Improving a nanobody against a bacterial inorganic diphosphatase, step by step

Two glutamates sit side by side on an exposed loop of this target, with an aspartate and a glycine just before them. A patch this acidic calls for hydrogen-bonding or positively charged partners. Close by, the surface changes character: an arginine and a lysine supply positive charge, and tyrosines, an isoleucine and a phenylalanine offer greasier ground. The target is an inorganic diphosphatase from Bacilli, an enzyme that splits pyrophosphate into two phosphates. The binder is a nanobody, a single antibody domain that reaches its target mainly through three loops, CDR1, CDR2 and CDR3. All structures and binding outcomes here are computed, not measured, and they may be mistaken.

Target sequence: MSRLINVTIDRPIGYKNEQGTVYPINYGHVKNIIAGDGEEQDAYVISNTVNGPIESFEGVLIAIVKRHDDNETKWIISAPGETYTTEELSDKVHFIEQYFDTSIYLVD

Starting nanobody sequence: QVQLQESGGGLVQAGGSLRLSCAASGRSISYYAMGWFRQAPGKEREFVAAITKIGGRTYDADSVKGRFAISRDNAKNTVYLQMNSLKPEDTAVYYCAALVMSSGLRYAPLYDYWGQGTQVTVSS

A model of the two together, with the target as the first chain:
């Protein structure tokens, strides 16, 4: 049984930063979790139950985004019962991950 | 939302020092990783230095390593860039920026909020 994880959304769908990067998915951090680098655990929210900007999301960890030669990871959180391929997830996070040399690992 | 205002730029002789300040308002900088970038005329904006949100780890571009030091004072809501041993190639507009993410600190496209910039000119 996967534990429920609460994500606080920092960049909702449609957010555009001052450099022109547009967020097509909700992105934030996992409440009360410190990542291996001593910083907050960043997370993408990818779910068929989410159609637009949200302030928070409760779901399950479905994948980990890892960077080569980096002690940093990002989590991908979805609704329980949703499944994705690594290719599908890679496409959805490409808007940020295009700047990094990354691998995506599914969590079962 | 945070607003950022740089200060401390100016004209300095090669070998000299400057300290840039980035005063934040509207929100505490404790919510952000903070970075300094610079842009010389006709060049792309380039990474200079960054400091993480929680742990205070710092990152420097190779071109400024050992000469520049970023720091933050959350109580004063201010970020600093100490610049020593300045060279003519350091001449640029310097920008302070804030990042909500905990990683990717050297990548300008990821930064959420930006200051207006302060000019640093290093004469030979």
């Amino acid at each position: 049984m996967s534990r429920l994880i609460n994500v606080t959304i920092d960049r909702p769908i449609g957010y555009k930063n001052e450099q022109g990067t547009v967020y097509p998915i909700n992105y934030g951090h996992v409440k009360n979790i410190i990542a291996g680098d001593g910083e907050e655990q960043d997370a993408y929210v990818i779910s068929n139950t989410v159609n637009g900007p949200i302030e928070s999301f409760e779901g399950v960890l479905i994948a980990i985004v890892k960077r080569h030669d980096d002690n940093e990871t990002k989590w991908i959180i979805s609704a329980p019962g949703e499944t994705y391929t690594t290719e599908e997830l890679s496409d959805k996070v490409h808007f940020i991950e295009q700047y990094f040399d990354t691998s995506i690992y599914l969590v079962d | 939302q945070v607003q950022l205002q740089e200060s401390g730029g100016g004209l300095v002789q090669a070998g000299g020092s400057l300290r840039l300040s980035c005063a934040a308002s509207g929100r505490s900088i404790s919510y952000y990783a903070m970075g300094w970038f610079r842009q010389a005329p006709g060049k792309e904006r380039e990474f200079v230095a960054a400091i993480t949100k929680i742990g205070g780890r710092t990152y420097d571009a190779d071109s400024v390593k050992g000469r520049f030091a970023i720091s933050r004072d959350n109580a004063k809501n201010t970020v600093y860039l100490q610049m020593n041993s300045l060279k003519p190639e350091d001449t640029a507009v310097y920008y302070c920026a804030a990042l909500v993410m905990s990683s990717g600190l050297r990548y300008a496209p990821l930064y959420d909020y930006w200051g207006q910039g302060t000019q640093v000119t290093v004469s030979s």

Residues are numbered sequentially along each chain, not by an antibody scheme. The acidic loop is Asp37, Gly38, Glu39 and Glu40 of the target. Each design below is compared with the baseline, meaning the best design so far.

The first design carries G55S, in the nanobody's CDR2. The predicted call is a large enhancement of binding, and S55 joins the baseline. The starting nanobody has no dependable modelled placement on the target, so there are no earlier contacts to compare. In the new model, Ser55 hydrogen-bonds to the target's Glu39 through both its backbone and its side chain. Glycine has no side chain to offer, so the added hydroxyl probably helps by giving the acidic loop a polar partner.

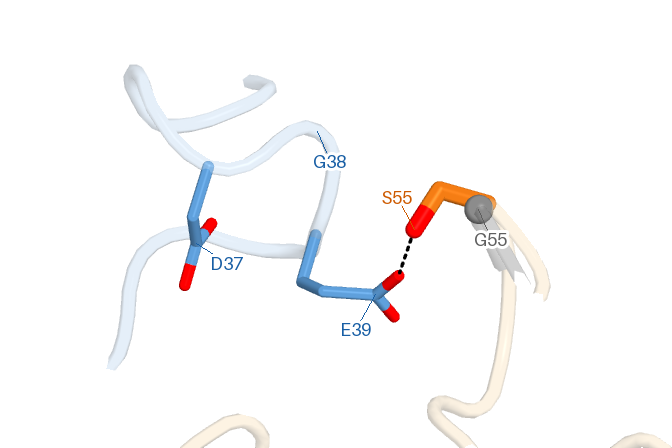
Close-up of G55S, with the old side chain in gray, the new one in orange and the target's Asp37, Gly38 and Glu39 in blue. Throughout, dashed lines are the polar contacts of just the one model drawn; only those that persist from model to model count as bonds in the text.

Next comes G56R/Y111H, one substitution in CDR2 and one in CDR3. This design looks like a worse binder than the baseline by prediction, so neither change is kept. In the baseline, Gly56 makes only slight contact with the target's Glu39, while Tyr111 hydrogen-bonds to Asn17 through its backbone. The altered design has no reliable modelled placement, so the fate of these contacts is unknown. An arginine near a glutamate sounds attractive on charge alone, and the contacts do not explain why the pair fares worse.

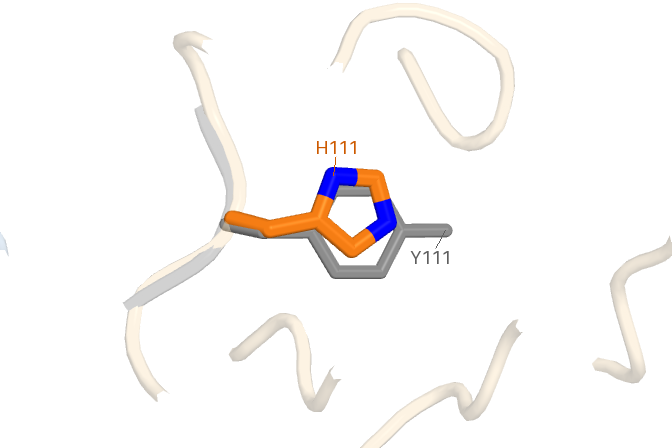
Close-up of Y111H, where no target residue is close enough to be drawn.

T52R/D112F again pairs CDR2 with CDR3. The prediction is that this design binds the target far more loosely, and the baseline stands. Thr52 hydrogen-bonds to the target's Glu39 and rests against it. Asp112 forms a salt bridge with Arg11, hydrogen-bonds to Tyr15 and touches both residues. The model finds no trustworthy pose for the new pair. Phenylalanine has no charge with which to replace the salt bridge, which may be part of the problem, but the two substitutions cannot be separated here.

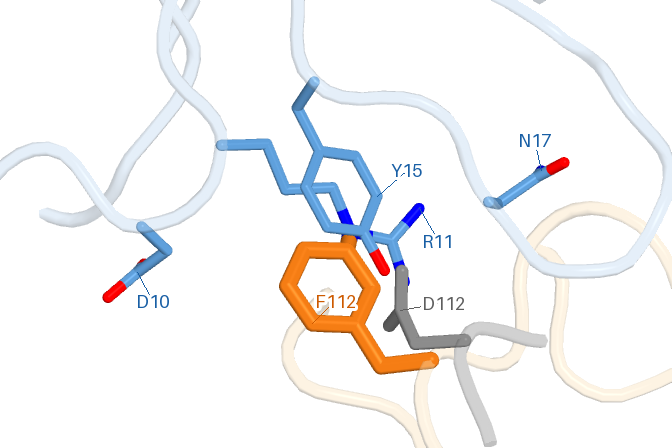
Close-up of D112F, with the target's Asp10, Arg11, Tyr15 and Asn17.

R57F/L110Y changes Arg57 in CDR2 and Leu110 in CDR3. One would expect this design to bind the target much more weakly than the baseline, and it is set aside. The side chain of Arg57 hydrogen-bonds to the backbone of the target's Asp37, while Leu110 nestles among Ile96, Tyr99 and Phe100. With both changed, no confident placement emerges. Phenylalanine cannot make arginine's hydrogen bond, and tyrosine brings extra bulk and a polar hydroxyl to a greasy contact. Either change could plausibly hurt, and this design does not say which one does.

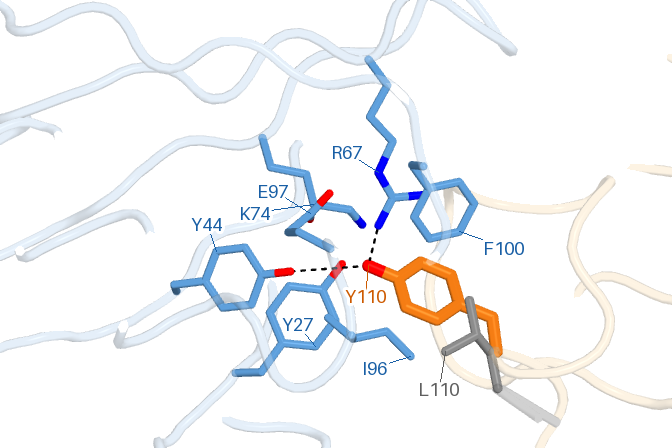
Close-up of L110Y, with the target's Tyr27, Tyr44, Arg67, Lys74, Ile96, Glu97 and Phe100.

M101I/A108G makes two modest changes within CDR3. The predicted call is reduced binding, so the baseline keeps Met101 and Ala108. Met101 lies against the target's Tyr23, Tyr27 and Ile96, whereas Ile101 keeps only the contact with Tyr27. Position 108 grazes Gln19 before and after. Elsewhere, the nanobody's Arg45 gains a hydrogen bond to Gln19, and the side chain of Ser102 loses one to the backbone of Glu40. The shorter isoleucine probably reaches less of the surface than methionine, though the paired change leaves some doubt.

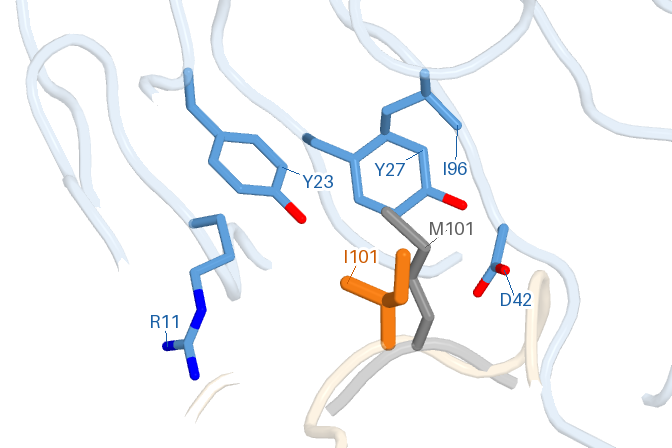
Close-up of M101I, with the target's Arg11, Tyr23, Tyr27, Asp42 and Ile96.

D112W returns to the CDR3 aspartate, this time alone. The design looks like a far worse binder than the baseline in the predictions, and it is not carried forward. What is at stake is the same set of contacts: the salt bridge with the target's Arg11 and the hydrogen bond to Tyr15. No dependable pose remains with Trp112. Because nothing else changes, the predicted loss belongs to this substitution. A likely reason is that tryptophan, large and neutral, cannot stand in for an acid facing an arginine.

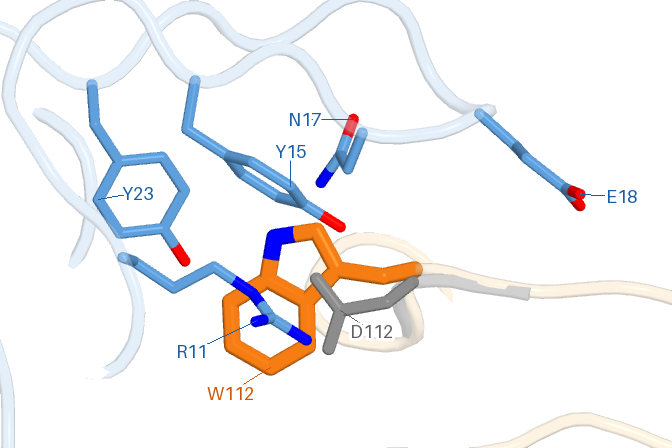
Close-up of D112W, with the target's Arg11, Tyr15, Asn17, Glu18 and Tyr23.

G104L/D112T places both of its substitutions in CDR3. It is predicted to bind the target far more loosely, so the baseline is unchanged. Gly104 only brushes the target's Arg67, Asp70 and Phe100, while Asp112 holds its salt bridge with Arg11 and its hydrogen bond to Tyr15. The model again gives no reliable placement. Threonine is polar but uncharged, so the missing negative charge may matter here too. Leu104 gets no fair hearing in this company.

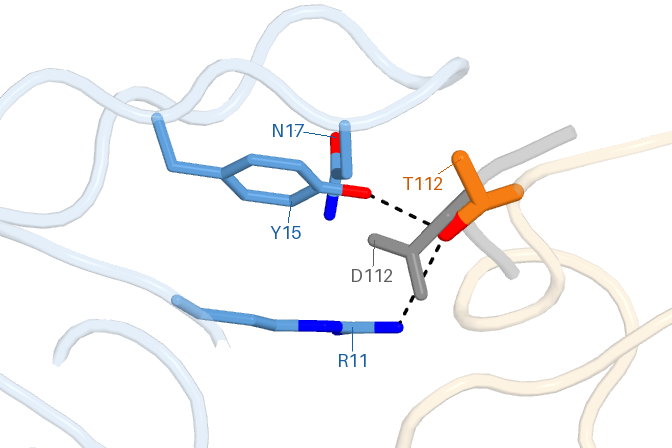
Close-up of D112T, with the target's Arg11, Tyr15 and Asn17.

S103D/Y107K puts an acid and a base into CDR3. One would expect this design to bind the target about as tightly as the baseline, and without a predicted gain it is not adopted. Ser103 hydrogen-bonds to the target's Arg67 and Lys74 and sits against Glu72. Asp103 forms salt bridges with Arg67 and Lys74 and a hydrogen bond to Tyr27, but it also lies near the like charges of Asp42, Asp70 and Glu72. Tyr107 trades a hydrogen bond to Asp69 for one from Lys107 to the backbone of Tyr99, keeping its contact with Tyr99 and Phe100. Nearby, Met101 shifts from Tyr23 and Ile96 toward Asp10, Arg11 and Gly28, and Ser102 loses a backbone hydrogen bond to Asp42. Attraction and repulsion around Asp103 may roughly cancel.

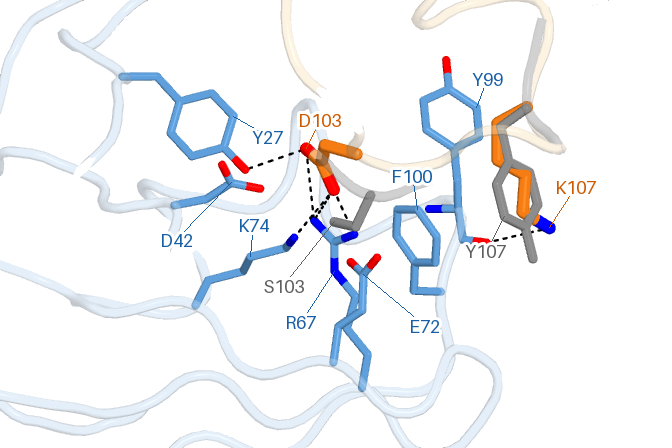
Close-up of S103D/Y107K, with the target's Tyr27, Asp42, Arg67, Glu72, Lys74, Tyr99 and Phe100.

D112Q is a gentler swap at the CDR3 aspartate, since glutamine is polar and not much larger. The predicted call is nevertheless a large reduction in binding, and Asp112 stays. The baseline contacts are the familiar ones with the target's Arg11 and Tyr15, and the new design has no confident pose to set against them. Glutamine can form hydrogen bonds but carries no charge, which suggests that polarity alone is not enough opposite Arg11.

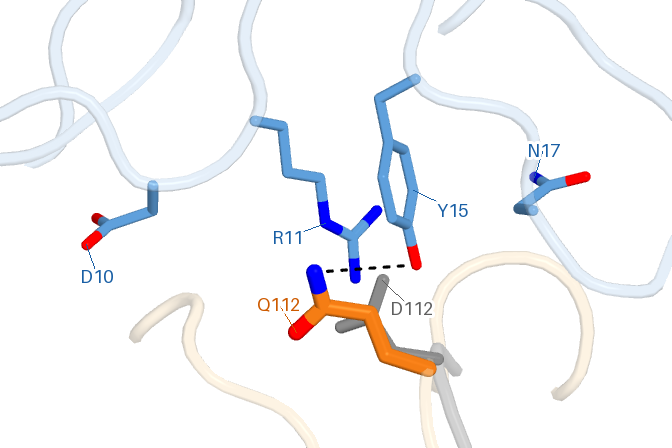
Close-up of D112Q, with the target's Asp10, Arg11, Tyr15 and Asn17.

M101N revisits position 101 in CDR3 with a polar side chain. This design looks like a better binder than the baseline by prediction, and N101 is carried forward. Met101 rests on the target's Tyr23, Tyr27 and Ile96. Asn101 instead hydrogen-bonds to Arg11, Tyr27 and Asp42, and also lies against Asp42. Its neighbor Ser102 gives up hydrogen bonds to Asp42 and to the backbone of Glu40, and gains a hydrogen bond to Glu39. Asparagine's amide probably suits these charged and polar neighbors better than a greasy side chain does.

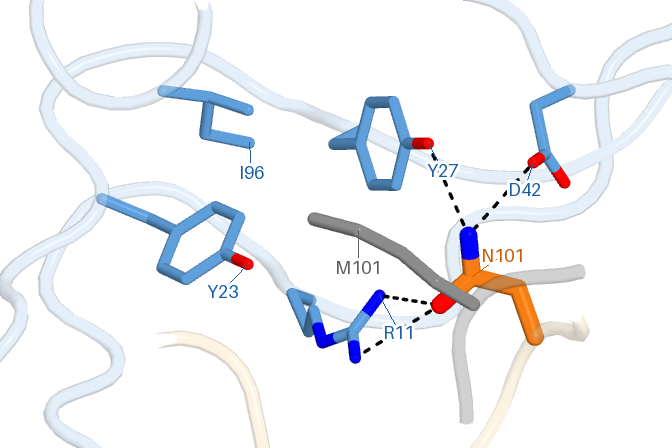
Close-up of M101N, with the target's Arg11, Tyr23, Tyr27, Asp42 and Ile96.

G104M/Y107V changes two more CDR3 positions. It is predicted to bind the target more tightly, and both substitutions enter the baseline. Gly104 has only glancing contact with the target, but Met104 reaches Tyr27, Lys74, Ile96 and Phe100. Val107 touches Tyr99 and Phe100, just as Tyr107 does. Ser103 adjusts, exchanging side-chain hydrogen bonds to Arg67 and Glu72 for one to Asp42 and a backbone one to Arg67, while Arg57 loses its hydrogen bond to the backbone of Asp37. The new greasy contact from Met104 is a plausible source of the gain, but the pair was not split.

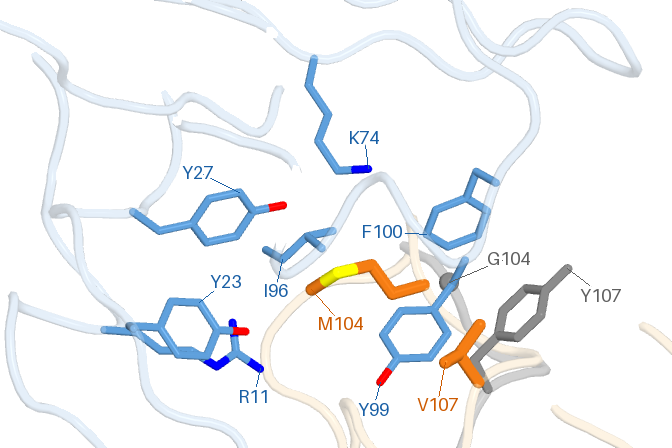
Close-up of G104M/Y107V, with the target's Arg11, Tyr23, Tyr27, Lys74, Ile96, Tyr99 and Phe100.

S102Y enlarges a small CDR3 residue facing the acidic loop. One would expect this design to bind the target much more weakly than the baseline, so Ser102 remains. Ser102 hydrogen-bonds to the target's Glu39 and lies against it. Tyr102 hydrogen-bonds to Asp37 instead and touches Asp37, Glu39 and Glu72. Asp112 gains contact with Tyr15, while Met104 loses its contact with Lys74. The larger side chain may fit poorly here, but the listed contacts do not account for so large a predicted drop.

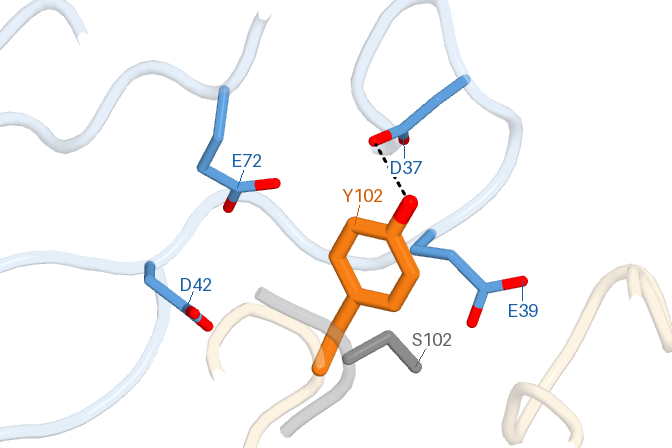
Close-up of S102Y, with the target's Asp37, Glu39, Asp42 and Glu72.

Y31R/V100I joins a CDR1 substitution to one in CDR3. The predicted call is enhanced binding, and both changes are kept. Residue 31 has no lasting contact with the target as either tyrosine or arginine. Val100 touches the target's Asp10, and Ile100 touches both Asp10 and Arg11. Isoleucine's slightly larger side chain may help by covering a little more surface, although a less direct effect of Arg31 cannot be excluded.

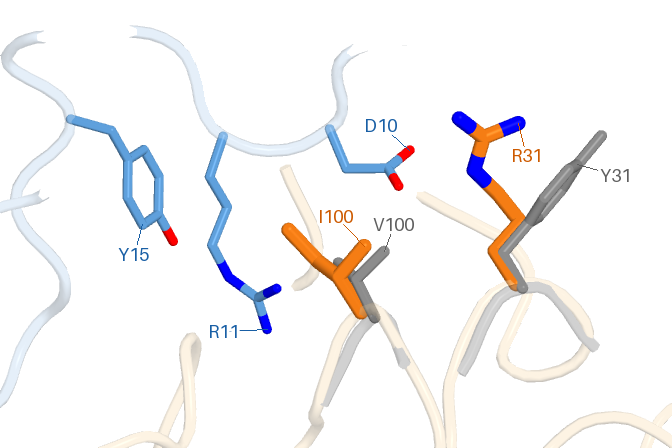
Close-up of V100I/Y31R, with the target's Asp10, Arg11 and Tyr15.

I100L tests a close relative at the same CDR3 position. The design looks like neither a better nor a worse binder than the baseline in the predictions, and Ile100 is retained. Leu100 keeps the contact with the target's Arg11 but gives up the one with Asp10. The two side chains are equally greasy and alike in size, which probably explains the similar result.

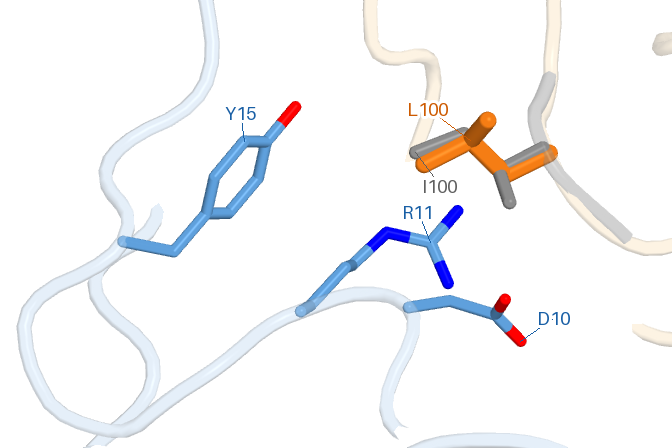
Close-up of I100L, with the target's Asp10, Arg11 and Tyr15.

K53N/M104D alters one charged and one greasy contact, in CDR2 and CDR3. It is predicted to bind the target more loosely, and the baseline holds. Lys53 forms a salt bridge with the target's Glu40 and a backbone hydrogen bond to Glu39; Asn53 has only faint contact with Glu39. Asp104 gains salt bridges with Arg67 and Lys74 and still touches Phe100, but loses Tyr27 and Ile96. Around them, Ser55 and Arg57 pick up contacts with Asp37 or Gly38, while Asn101 loses its hydrogen bonds to Arg11 and Asp42, and Ile100 its contact with Arg11. The new salt bridges apparently do not repay what the pair gives up, whichever change costs more.

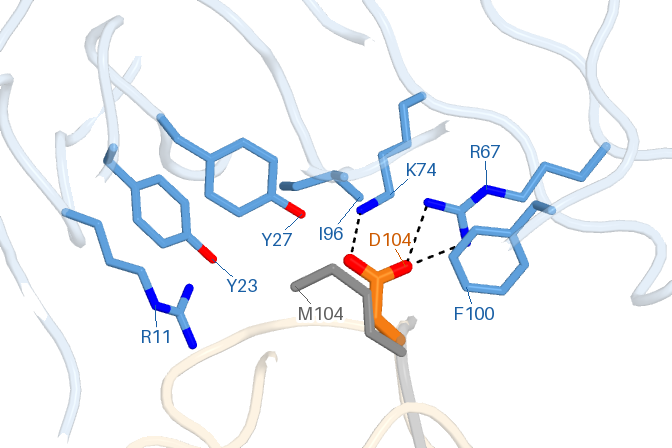
Close-up of M104D, with the target's Arg11, Tyr23, Tyr27, Arg67, Lys74, Ile96 and Phe100.

L110G strips the side chain from Leu110 in CDR3. One would expect this design to bind the target much more weakly than the baseline, and Leu110 is kept. Leucine sits against the target's Ile96, Tyr99 and Phe100, whereas Gly110 merely skims Arg11 and Asn17. Asn101 exchanges its hydrogen bond to Asp42 for one to Asp10, Met104 gains contact with Tyr99, and Ser102 loses Glu39. The likeliest reason for the predicted loss is that glycine has no greasy side chain to fill leucine's place.

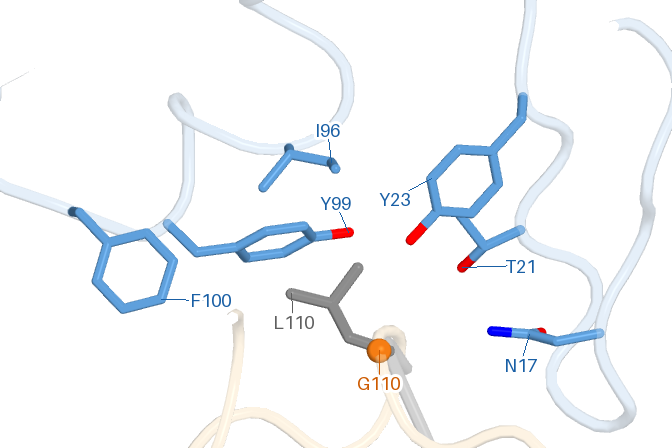
Close-up of L110G, with the target's Asn17, Thr21, Tyr23, Ile96, Tyr99 and Phe100.

The best design overall is therefore the baseline that carries G55S, M101N, G104M/Y107V and Y31R/V100I. It is predicted to bind far better than the starting nanobody, and its modelled interface is confident.

Final nanobody sequence: QVQLQESGGGLVQAGGSLRLSCAASGRSISRYAMGWFRQAPGKEREFVAAITKISGRTYDADSVKGRFAISRDNAKNTVYLQMNSLKPEDTAVYYCAALINSSMLRVAPLYDYWGQGTQVTVSS

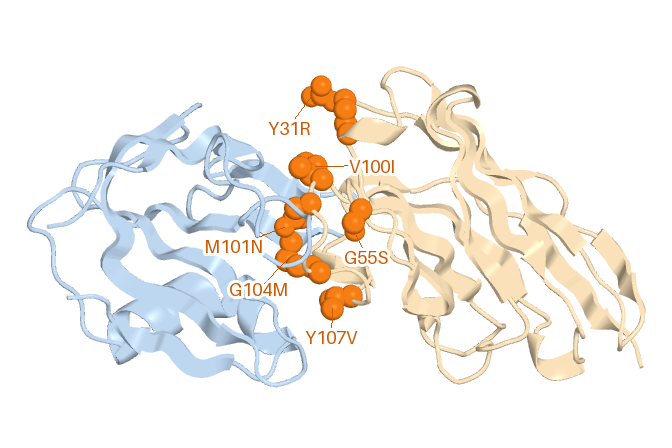
The whole final complex, with the target in pale blue, the binder in pale orange and the side chains that differ from the start as orange spheres.

What does this target want from a binder? The predictions favor an acid opposite Arg11 above all. Asp112 fills that role, and replacing it with tryptophan or glutamine alone is predicted to be very costly; phenylalanine and threonine fare as badly, though each arrived with a second change. Near Ile96, Tyr99 and Phe100, they favor a greasy side chain at position 110: glycine alone does badly, and tyrosine does too, in a pair. Met104 extends this greasy contact, while aspartate there looks worse alongside a change at Lys53. Val107 is compatible with the same area, but its own effect is unproven.

For the acidic loop, the predictions favor small polar residues and a positive charge. Ser55 is the clearest case, Ser102 should stay small rather than become tyrosine, and Thr52 and Lys53 make fitting contacts, although both were tested only in pairs. Asn101 suits the mixed polar ground between Arg11, Tyr27 and Asp42 better than methionine. Position 100 accepts either isoleucine or leucine. The main things to avoid are losing the negative charge at 112, emptying the greasy spot at 110, and assuming that any new salt bridge or extra contact must improve binding.